# Tuning a minibinder against a spore coat protein U domain

How can a small protein hold an exposed strand edge, cover a small nonpolar patch and accommodate several nearby arginines, all at once? That was the problem posed by this site on a spore coat protein U domain-containing protein from a Vulcanimicrobiota bacterium.

Target sequence, possibly one domain of the protein: MHRPLATVLLLTALVVPATARARNVSRFGVNIISCVVNSNGGNLTNGVNLVYYNTHDSAATEVDFRVNYKGQHYLLIDKGTFTRGAQINHNLTNSLTGQPWYGPAPKLCRVERVYLANGTALY

Starting minibinder, 69 residues: DLSDAEFDRKARRAAREVIRMFRDEGYTLVSMKKNRARRAYDLAFRDDETGEPRRARAAPDDGAHALRD

Co-folded model of the target and the binder:
Amino acid sequence: MHRPLATVLLLTALVVPATARARNVSRFGVNIISCVVNSNGGNLTNGVNLVYYNTHDSAATEVDFRVNYKGQHYLLIDKGTFTRGAQINHNLTNSLTGQPWYGPAPKLCRVERVYLANGTALY
Amino acid sequence: DLSDAEFDRKARRAAREVIRMFRDEGYTLVSMKKNRARRAYDLAFRDDETGEPRRARAAPDDGAHALRD
């Protein structure tokens, strides 16, 4: 007699909730690789961890992201000097207490505006 | 450092790239106007489905890698 139960098991656990991740919308020459909530129980570092890169020949000086989280839209702004192809990994937040950034992933993370060092702006 | 003619040529090239990016996102160019103060072109677009307006500014690249793939 076999152990058919083991066969059944493998499987389902696997249905890893890939759908639990944000829907990432890359636009205007900026590509999002990852968008997840980074929470440490309500401290000032809670926010959205965004991994992305600029594809423009000119460095980007600001990228604004629209994030839909828990039924609300947030505009998270990242400022810097982001040269072409450099992978950026930043934790962005608008909260001093870590709210609302705890729990599930955002439903949507979308590039909203892009500003380039050469003066080009996509807004 | 660019002459006015060279600046205008490079700025027009940048504008074409911006127009292409917006077209790929479902926007149609409504106007393209030279902005002398900013040494750039101001571009206005309309969403093909909703008519919602958006804007862009196209300026020449710094020229560092314009000639390479």
């Amino acid at each position: 007699m076999h152990r058919p139960l083991a066969t059944v098991l493998l499987l389902t656990a696997l249905v890893v909730p890939a759908t639990a991740r944000a829907r990432n919308v890359s636009r205007f020459g900026v590509n999002i690789i990852s968008c997840v909530v980074n929470s440490n129980g309500g401290n000032l570092t809670n926010g959205v961890n965004l991994v992305y890169y600029n594809t423009h020949d000119s460095a980007a000086t600001e990228v604004d992201f629209r994030v839909n989280y828990k039924g609300q839209h947030y505009l998270l702004i990242d400022k810097g000097t982001f040269t072409r192809g450099a992978q950026i990994n930043h934790n962005l937040t608008n909260s001093l207490t870590g709210q609302p950034w705890y729990g599930p992933a955002p439903k949507l993370c979308r590039v909203e505006r892009v500003y380039l060092a050469n003066g080009t702006a996509l807004y | 450092d660019l002459s006015d003619a060279e600046f205008d040529r490079k700025a027009r090239r940048a504008a074409r790239e911006v127009i292409r990016m917006f077209r790929d996102e479902g926007y149609t160019l409504v106007s393209m106007k030279k902005n002398r103060a900013r040494r750039a072109y101001d571009l206005a677009f309309r969403d093909d489905e909703t008519g919602e307006p958006r804007r862009a500014r196209a300026a020449p690249d710094d020229g560092a890698h314009a000639l390479r793939d």

In the starting model, binder Arg55 and Arg57 paired their backbones with target Tyr123 and Ala121. The binder's first helix lay across target Phe28 and Leu122, while binder Glu25 and Arg54 formed salt bridges with target Arg27 and Glu112, respectively.

All structures and binding changes were computed, and none was checked by experiment. Each round mutated the baseline, meaning the best design so far.

Round 1. F22W, E25K and R57H made the modelled interaction much weaker, and the starting design stayed. Binder Phe22 had rested against target Phe28 and Leu122, where tryptophan may have been too bulky. Lysine also put a positive charge where binder Glu25 had paired with target Arg27. The variant could not be placed reliably, so both explanations were inferences.

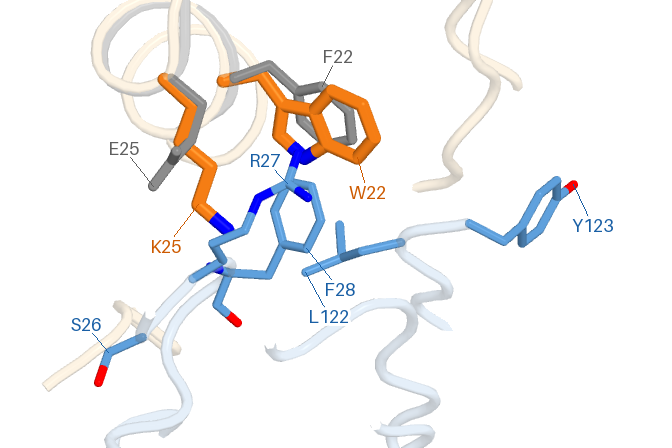
E25K and F22W, overlaid on the earlier pose near target Arg27, Phe28 and Leu122, with old side chains gray, new ones orange and target residues blue. In every panel, a dashed line is a polar contact in that particular model; the discussion ignores those that don't recur across predictions.

Round 2. With F22T, A58V and A66H, predicted affinity was much higher, and this became the baseline. The smaller binder Thr22 kept contact with target Phe28 but gave up Leu122, while binder Val58 and His66 only grazed the target. Binder Glu25 traded its salt bridge for hydrogen bonds to the backbone of target Phe28 and Gly29. Less bulk may have let the helix settle differently, though no single mutation could be credited.

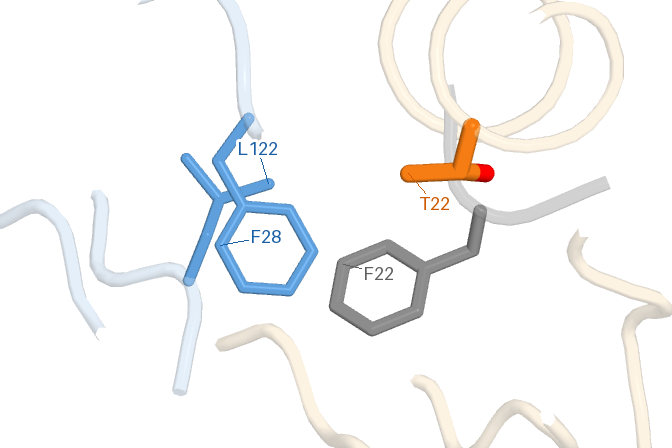
F22T beside target Phe28 and Leu122.

Round 3. E25S and H66A ranked far lower and were discarded. Binder His66 had only brushed target Asp57, whereas Glu25 had lain against target Arg27 and hydrogen-bonded to the neighboring backbone. No dependable pose emerged, but serine was plausibly too short to reach that loop.

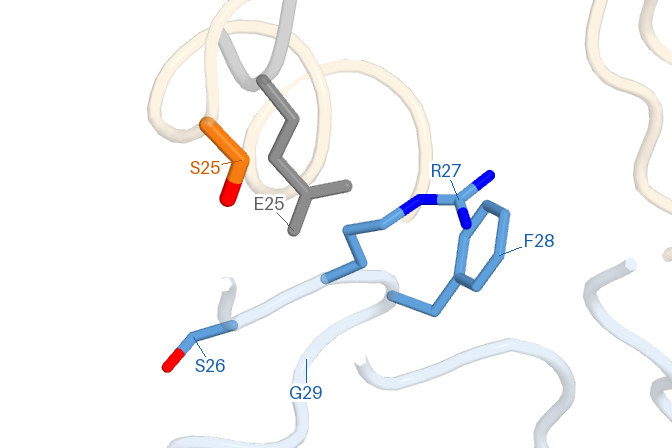
E25S beside target Arg27, Phe28 and Gly29.

Round 4. The variant with M21V, R54Y and D62S was predicted to bind much more weakly, so the baseline held. Binder Met21 had touched target Phe28 and His56, and binder Arg54 had engaged both the charge and the backbone of target Glu112. Valine's shorter reach or tyrosine's lack of charge could explain the loss, although the new contacts were uncertain.

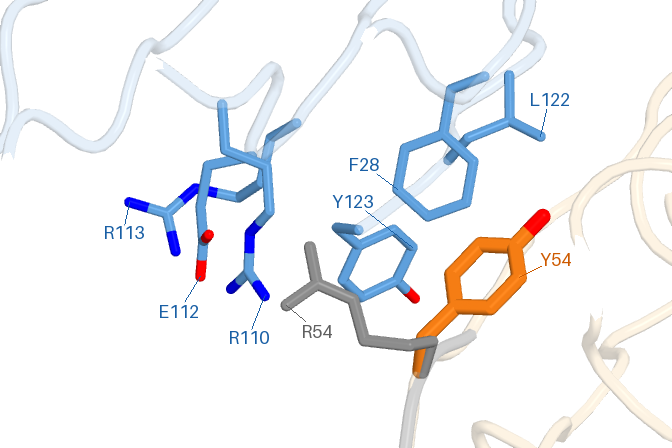
R54Y, overlaid on the earlier pose near target Phe28, Arg110 and Glu112.

Round 5. Y27L, A56L and A59Y had a strongly negative predicted effect and were dropped. Binder Tyr27 had leaned on target Arg27 and Phe28, while the two alanines sat against target Leu122 and Gly119. Losing the ring or crowding those small positions may have spoiled the fit; the model found no convincing placement.

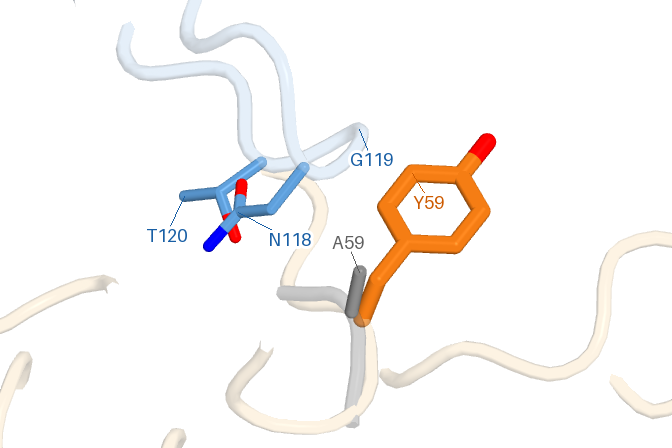
A59Y, overlaid on the earlier pose near target Asn118, Gly119 and Thr120.

Round 6. After V18Y and E25Y, predicted affinity was much lower, and neither was kept. Binder Val18 had only skimmed target Leu122, but Glu25 had hydrogen-bonded to the backbone of target Phe28 and Gly29. The new arrangement was unresolved, though a bulky phenol seemed a poor substitute for that carboxylate.

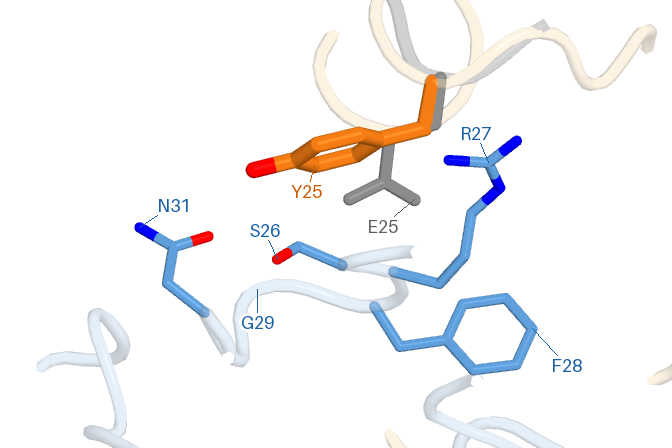
E25Y, overlaid on the earlier pose near target Arg27, Phe28 and Gly29.

Round 7. L29P, R54F and V58T ranked far below the baseline, which stood. Phenylalanine could not reproduce the salt bridge from binder Arg54 to target Glu112. Binder Leu29 had made no lasting target contact, but proline might have distorted its strand. Without a trustworthy pose, both possibilities stayed open.

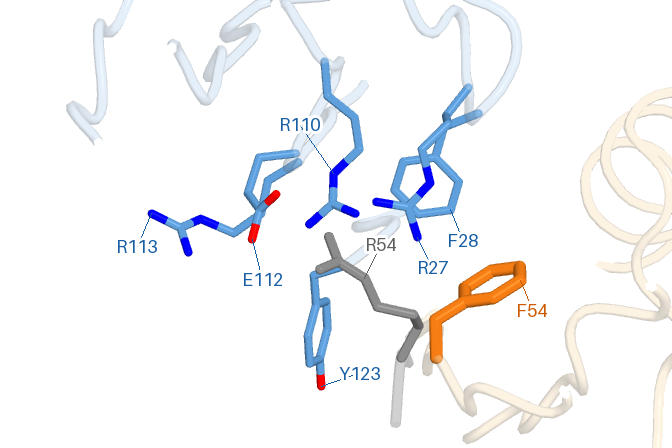
R54F near target Phe28, Glu112 and Tyr123.

Round 8. R23F, A59P and R68K made the modelled interaction stronger, and all were carried forward. Binder Pro59 lost alanine's backbone hydrogen bond to target Thr120 but nestled against both Gly119 and Thr120, and binder Met21 gained contact with target Leu122. Proline may have steadied the loop in a suitable shape. Binder positions 23 and 68 had no consistent target contact, though indirect contributions remained possible.

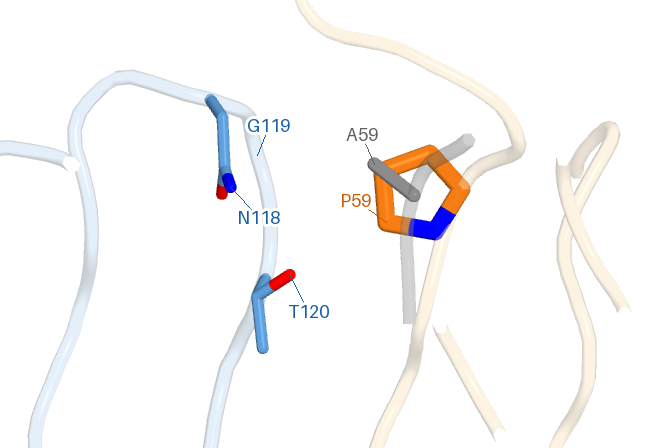
A59P beside target Asn118, Gly119 and Thr120.

Round 9. For Y27F, P59A and H66A, the predicted effect was strongly negative, leaving the baseline unchanged. Binder Phe27 still met target Arg27 and Phe28, minus tyrosine's hydrogen bond. Binder Ala59 regained its backbone bond to target Thr120 but lost the packing there. Contacts from binder Met21 to target Leu122 and from binder Glu49 to target Arg23 also disappeared, so several losses may have added up.

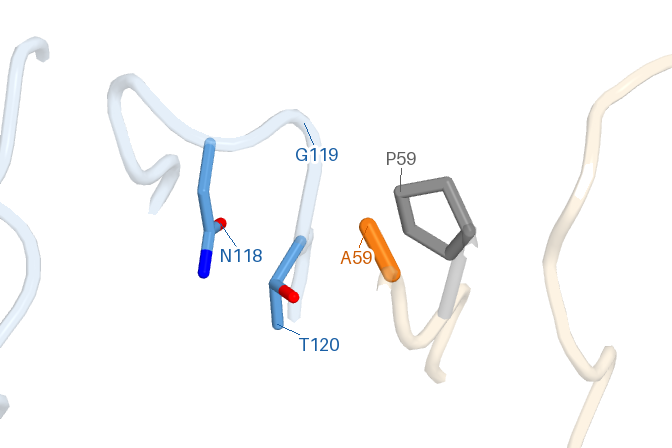
P59A beside target Asn118, Gly119 and Thr120.

Round 10. The design with V18I and Y27F was predicted to bind more tightly and became the baseline. Binder Ile18 lightly touched target His56, Thr120 and Leu122. Binder Phe27 again kept its ring contacts without the hydrogen bond, and binder Asp47 gained a salt bridge to target Arg27. The hydroxyl thus appeared dispensable, suggesting that the previous round's loss involved P59A or H66A.

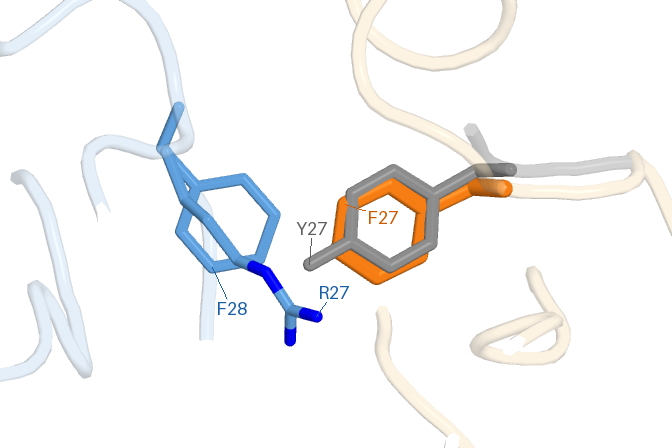
Y27F beside target Arg27 and Phe28.

Round 11. E25N, R54T and P59F sharply lowered predicted affinity and were set aside. Binder Glu25 had reached the backbone of target Phe28 and Gly29, and binder Arg54 that of target Glu112 and Tyr123. Shorter, neutral side chains probably could not do the same, and phenylalanine removed the loop's proline constraint. The variant's position was uncertain.

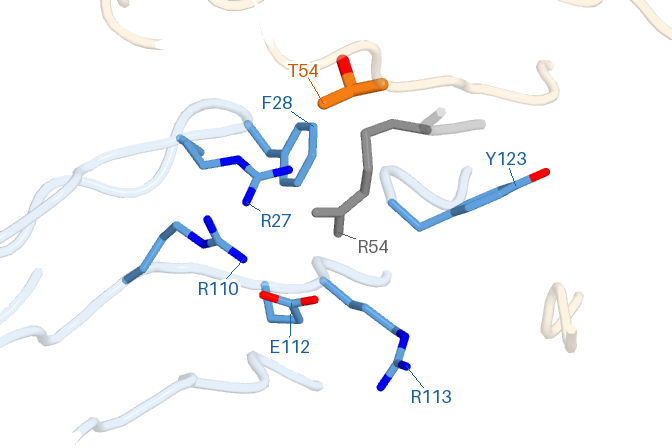
R54T near target Phe28, Glu112 and Tyr123.

Round 12. With I18S, D47E and R54Y, the modelled interaction got much weaker, and the baseline remained. Binder position 47 kept the negative charge that had paired with target Arg27, but position 54 again lost the charge suited to target Glu112. Serine also removed nonpolar bulk from the helix. No clear pose was available to separate these effects.

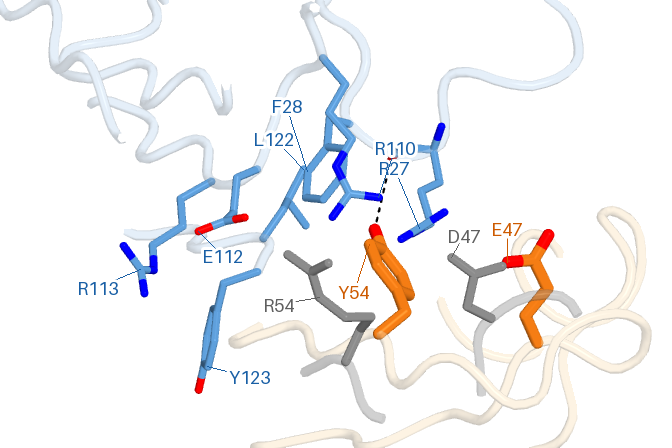
R54Y and D47E near target Arg27, Phe28 and Glu112.

Round 13. E52D and R55Q left predicted affinity about the same and were not adopted. Binder Gln55 preserved both the backbone pairing and the packing with target Tyr123, consistent with a contact that did not need arginine. The shorter binder Asp52 lost the salt bridge to target Arg110, suggesting that this pair contributed little.

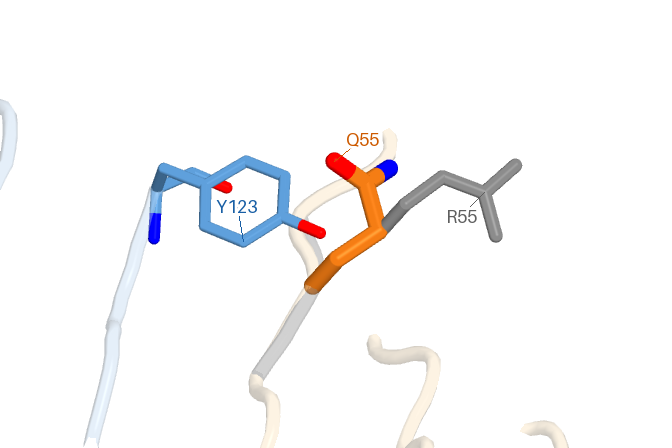
R55Q beside target Tyr123.

Round 14. E25D, A56I and L67V ranked much lower and went no further. Aspartate kept the charge of binder Glu25 but, one carbon shorter, may have missed the backbone of target Phe28 and Gly29. Isoleucine may also have crowded target Leu122, where binder Ala56 had fitted. The model gave no reliable placement to check either idea.

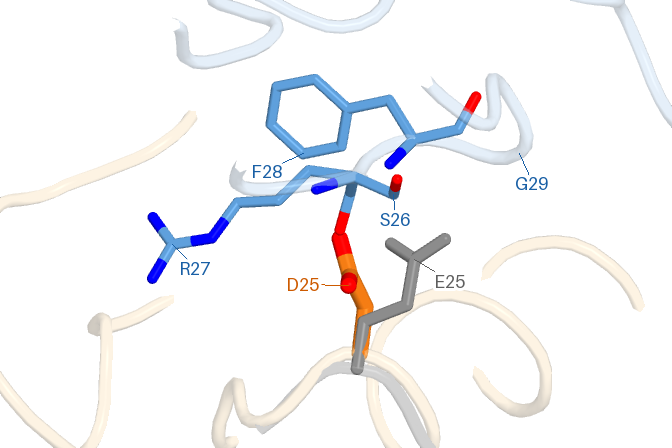
E25D, overlaid on the earlier pose near target Arg27, Phe28 and Gly29.

Round 15. M21I and V58G gave a design predicted to bind far more weakly, so the baseline was retained. Flexible binder Met21 had spanned target Phe28, His56 and Leu122, which branched isoleucine might not manage. Binder Val58 had scarcely met target Thr120, but glycine could have loosened the pairing strand. The new contacts could not be assigned.

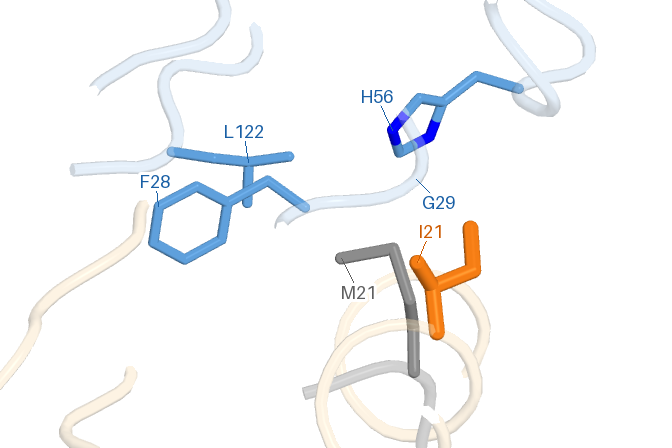
M21I near target Phe28, His56 and Leu122.

Round 16. The predicted effect of F27W, D47G and D69N was strongly negative, and none was kept. Binder Trp27 lay against target Ser26 instead of Arg27 and Phe28, while binder Gly47 only brushed target Asn24. Target Arg27 lost its salt bridges to both binder Asp47 and Glu49. Leaving that arginine without these ring and acid partners was a plausible cause.

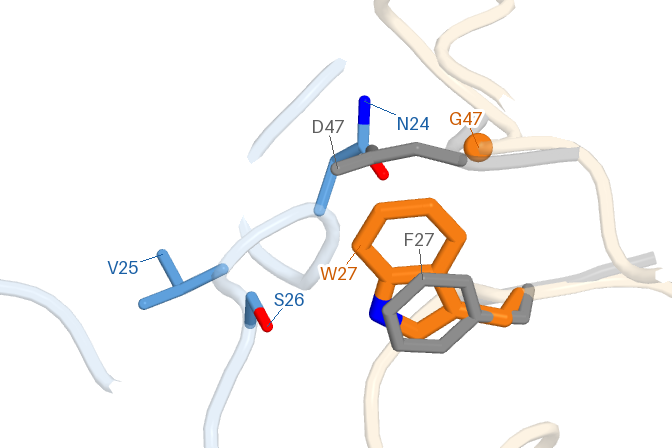
F27W and D47G near target Asn24, Val25 and Ser26, with the old binder overlaid on the new pose.

Round 17. D47Y, R57W and D62P greatly weakened the modelled interaction and were rejected. Tyrosine removed an acidic partner of target Arg27. Binder Arg57 had paired with target Ala121 through its backbone, and binder Asp62 had only grazed target Asn118. With the pose undetermined, the contacts did not explain what those two mutations contributed.

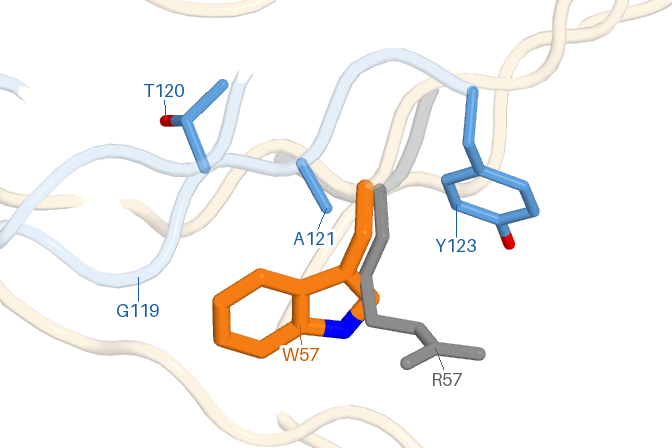
R57W, overlaid on the earlier pose near target Thr120, Ala121 and Tyr123.

Round 18. With D47K, R55M and R57A, predicted affinity was far lower, and the baseline stayed. Lysine reversed the charge facing target Arg27, possibly turning attraction into repulsion. Methionine and alanine could in principle have kept the backbone bonds to target Tyr123 and Ala121, but no credible pose showed whether they did.

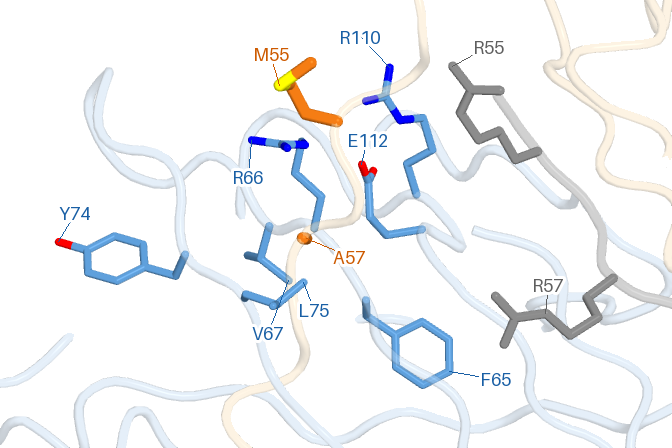
R57A and R55M, overlaid on the earlier pose, with target Phe65, Arg66, Tyr74, Arg110 and Glu112.

The best design came from round 10 and ranked far higher than the start, with a confidently predicted interface. It carried V18I, F22T, R23F, Y27F, A58V, A59P, A66H and R68K.

Final sequence: DLSDAEFDRKARRAAREIIRMTFDEGFTLVSMKKNRARRAYDLAFRDDETGEPRRARVPPDDGAHHLKD

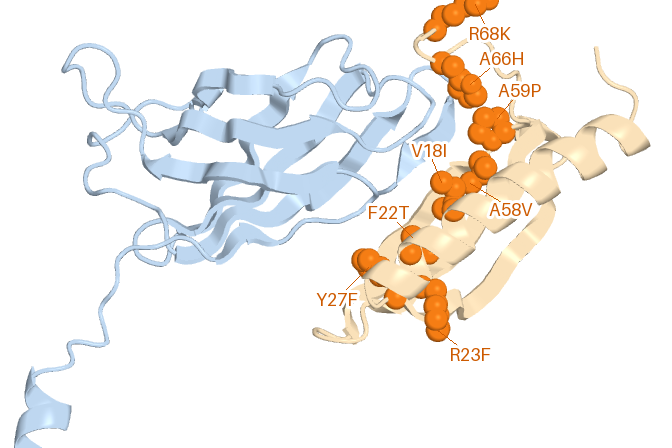
The whole final complex, with the target pale blue, the binder pale orange and side chains that differ from the start as orange spheres.

Around target Phe28, the predictions favored a binder with flexible Met21, compact Thr22, a phenyl ring at position 27 and a full-length Glu25 reaching the target backbone. They also favored binder Arg54 opposite target Glu112, and acidic binder Asp47 and Glu49 near target Arg27. Along the strand edge, the preferred binder paired through the backbones of positions 55 and 57, with either arginine or glutamine at 55. It set a small Ala56 against target Leu122 and Pro59 against target Gly119 and Thr120.

The predictions disfavored every variant that replaced binder Met21, Glu25, Asp47, Arg54 or Arg57, enlarged Ala56, or put leucine or tryptophan at position 27. Because those mutations always came with others, they marked changes to avoid as a starting rule, without establishing the cost of any one alone.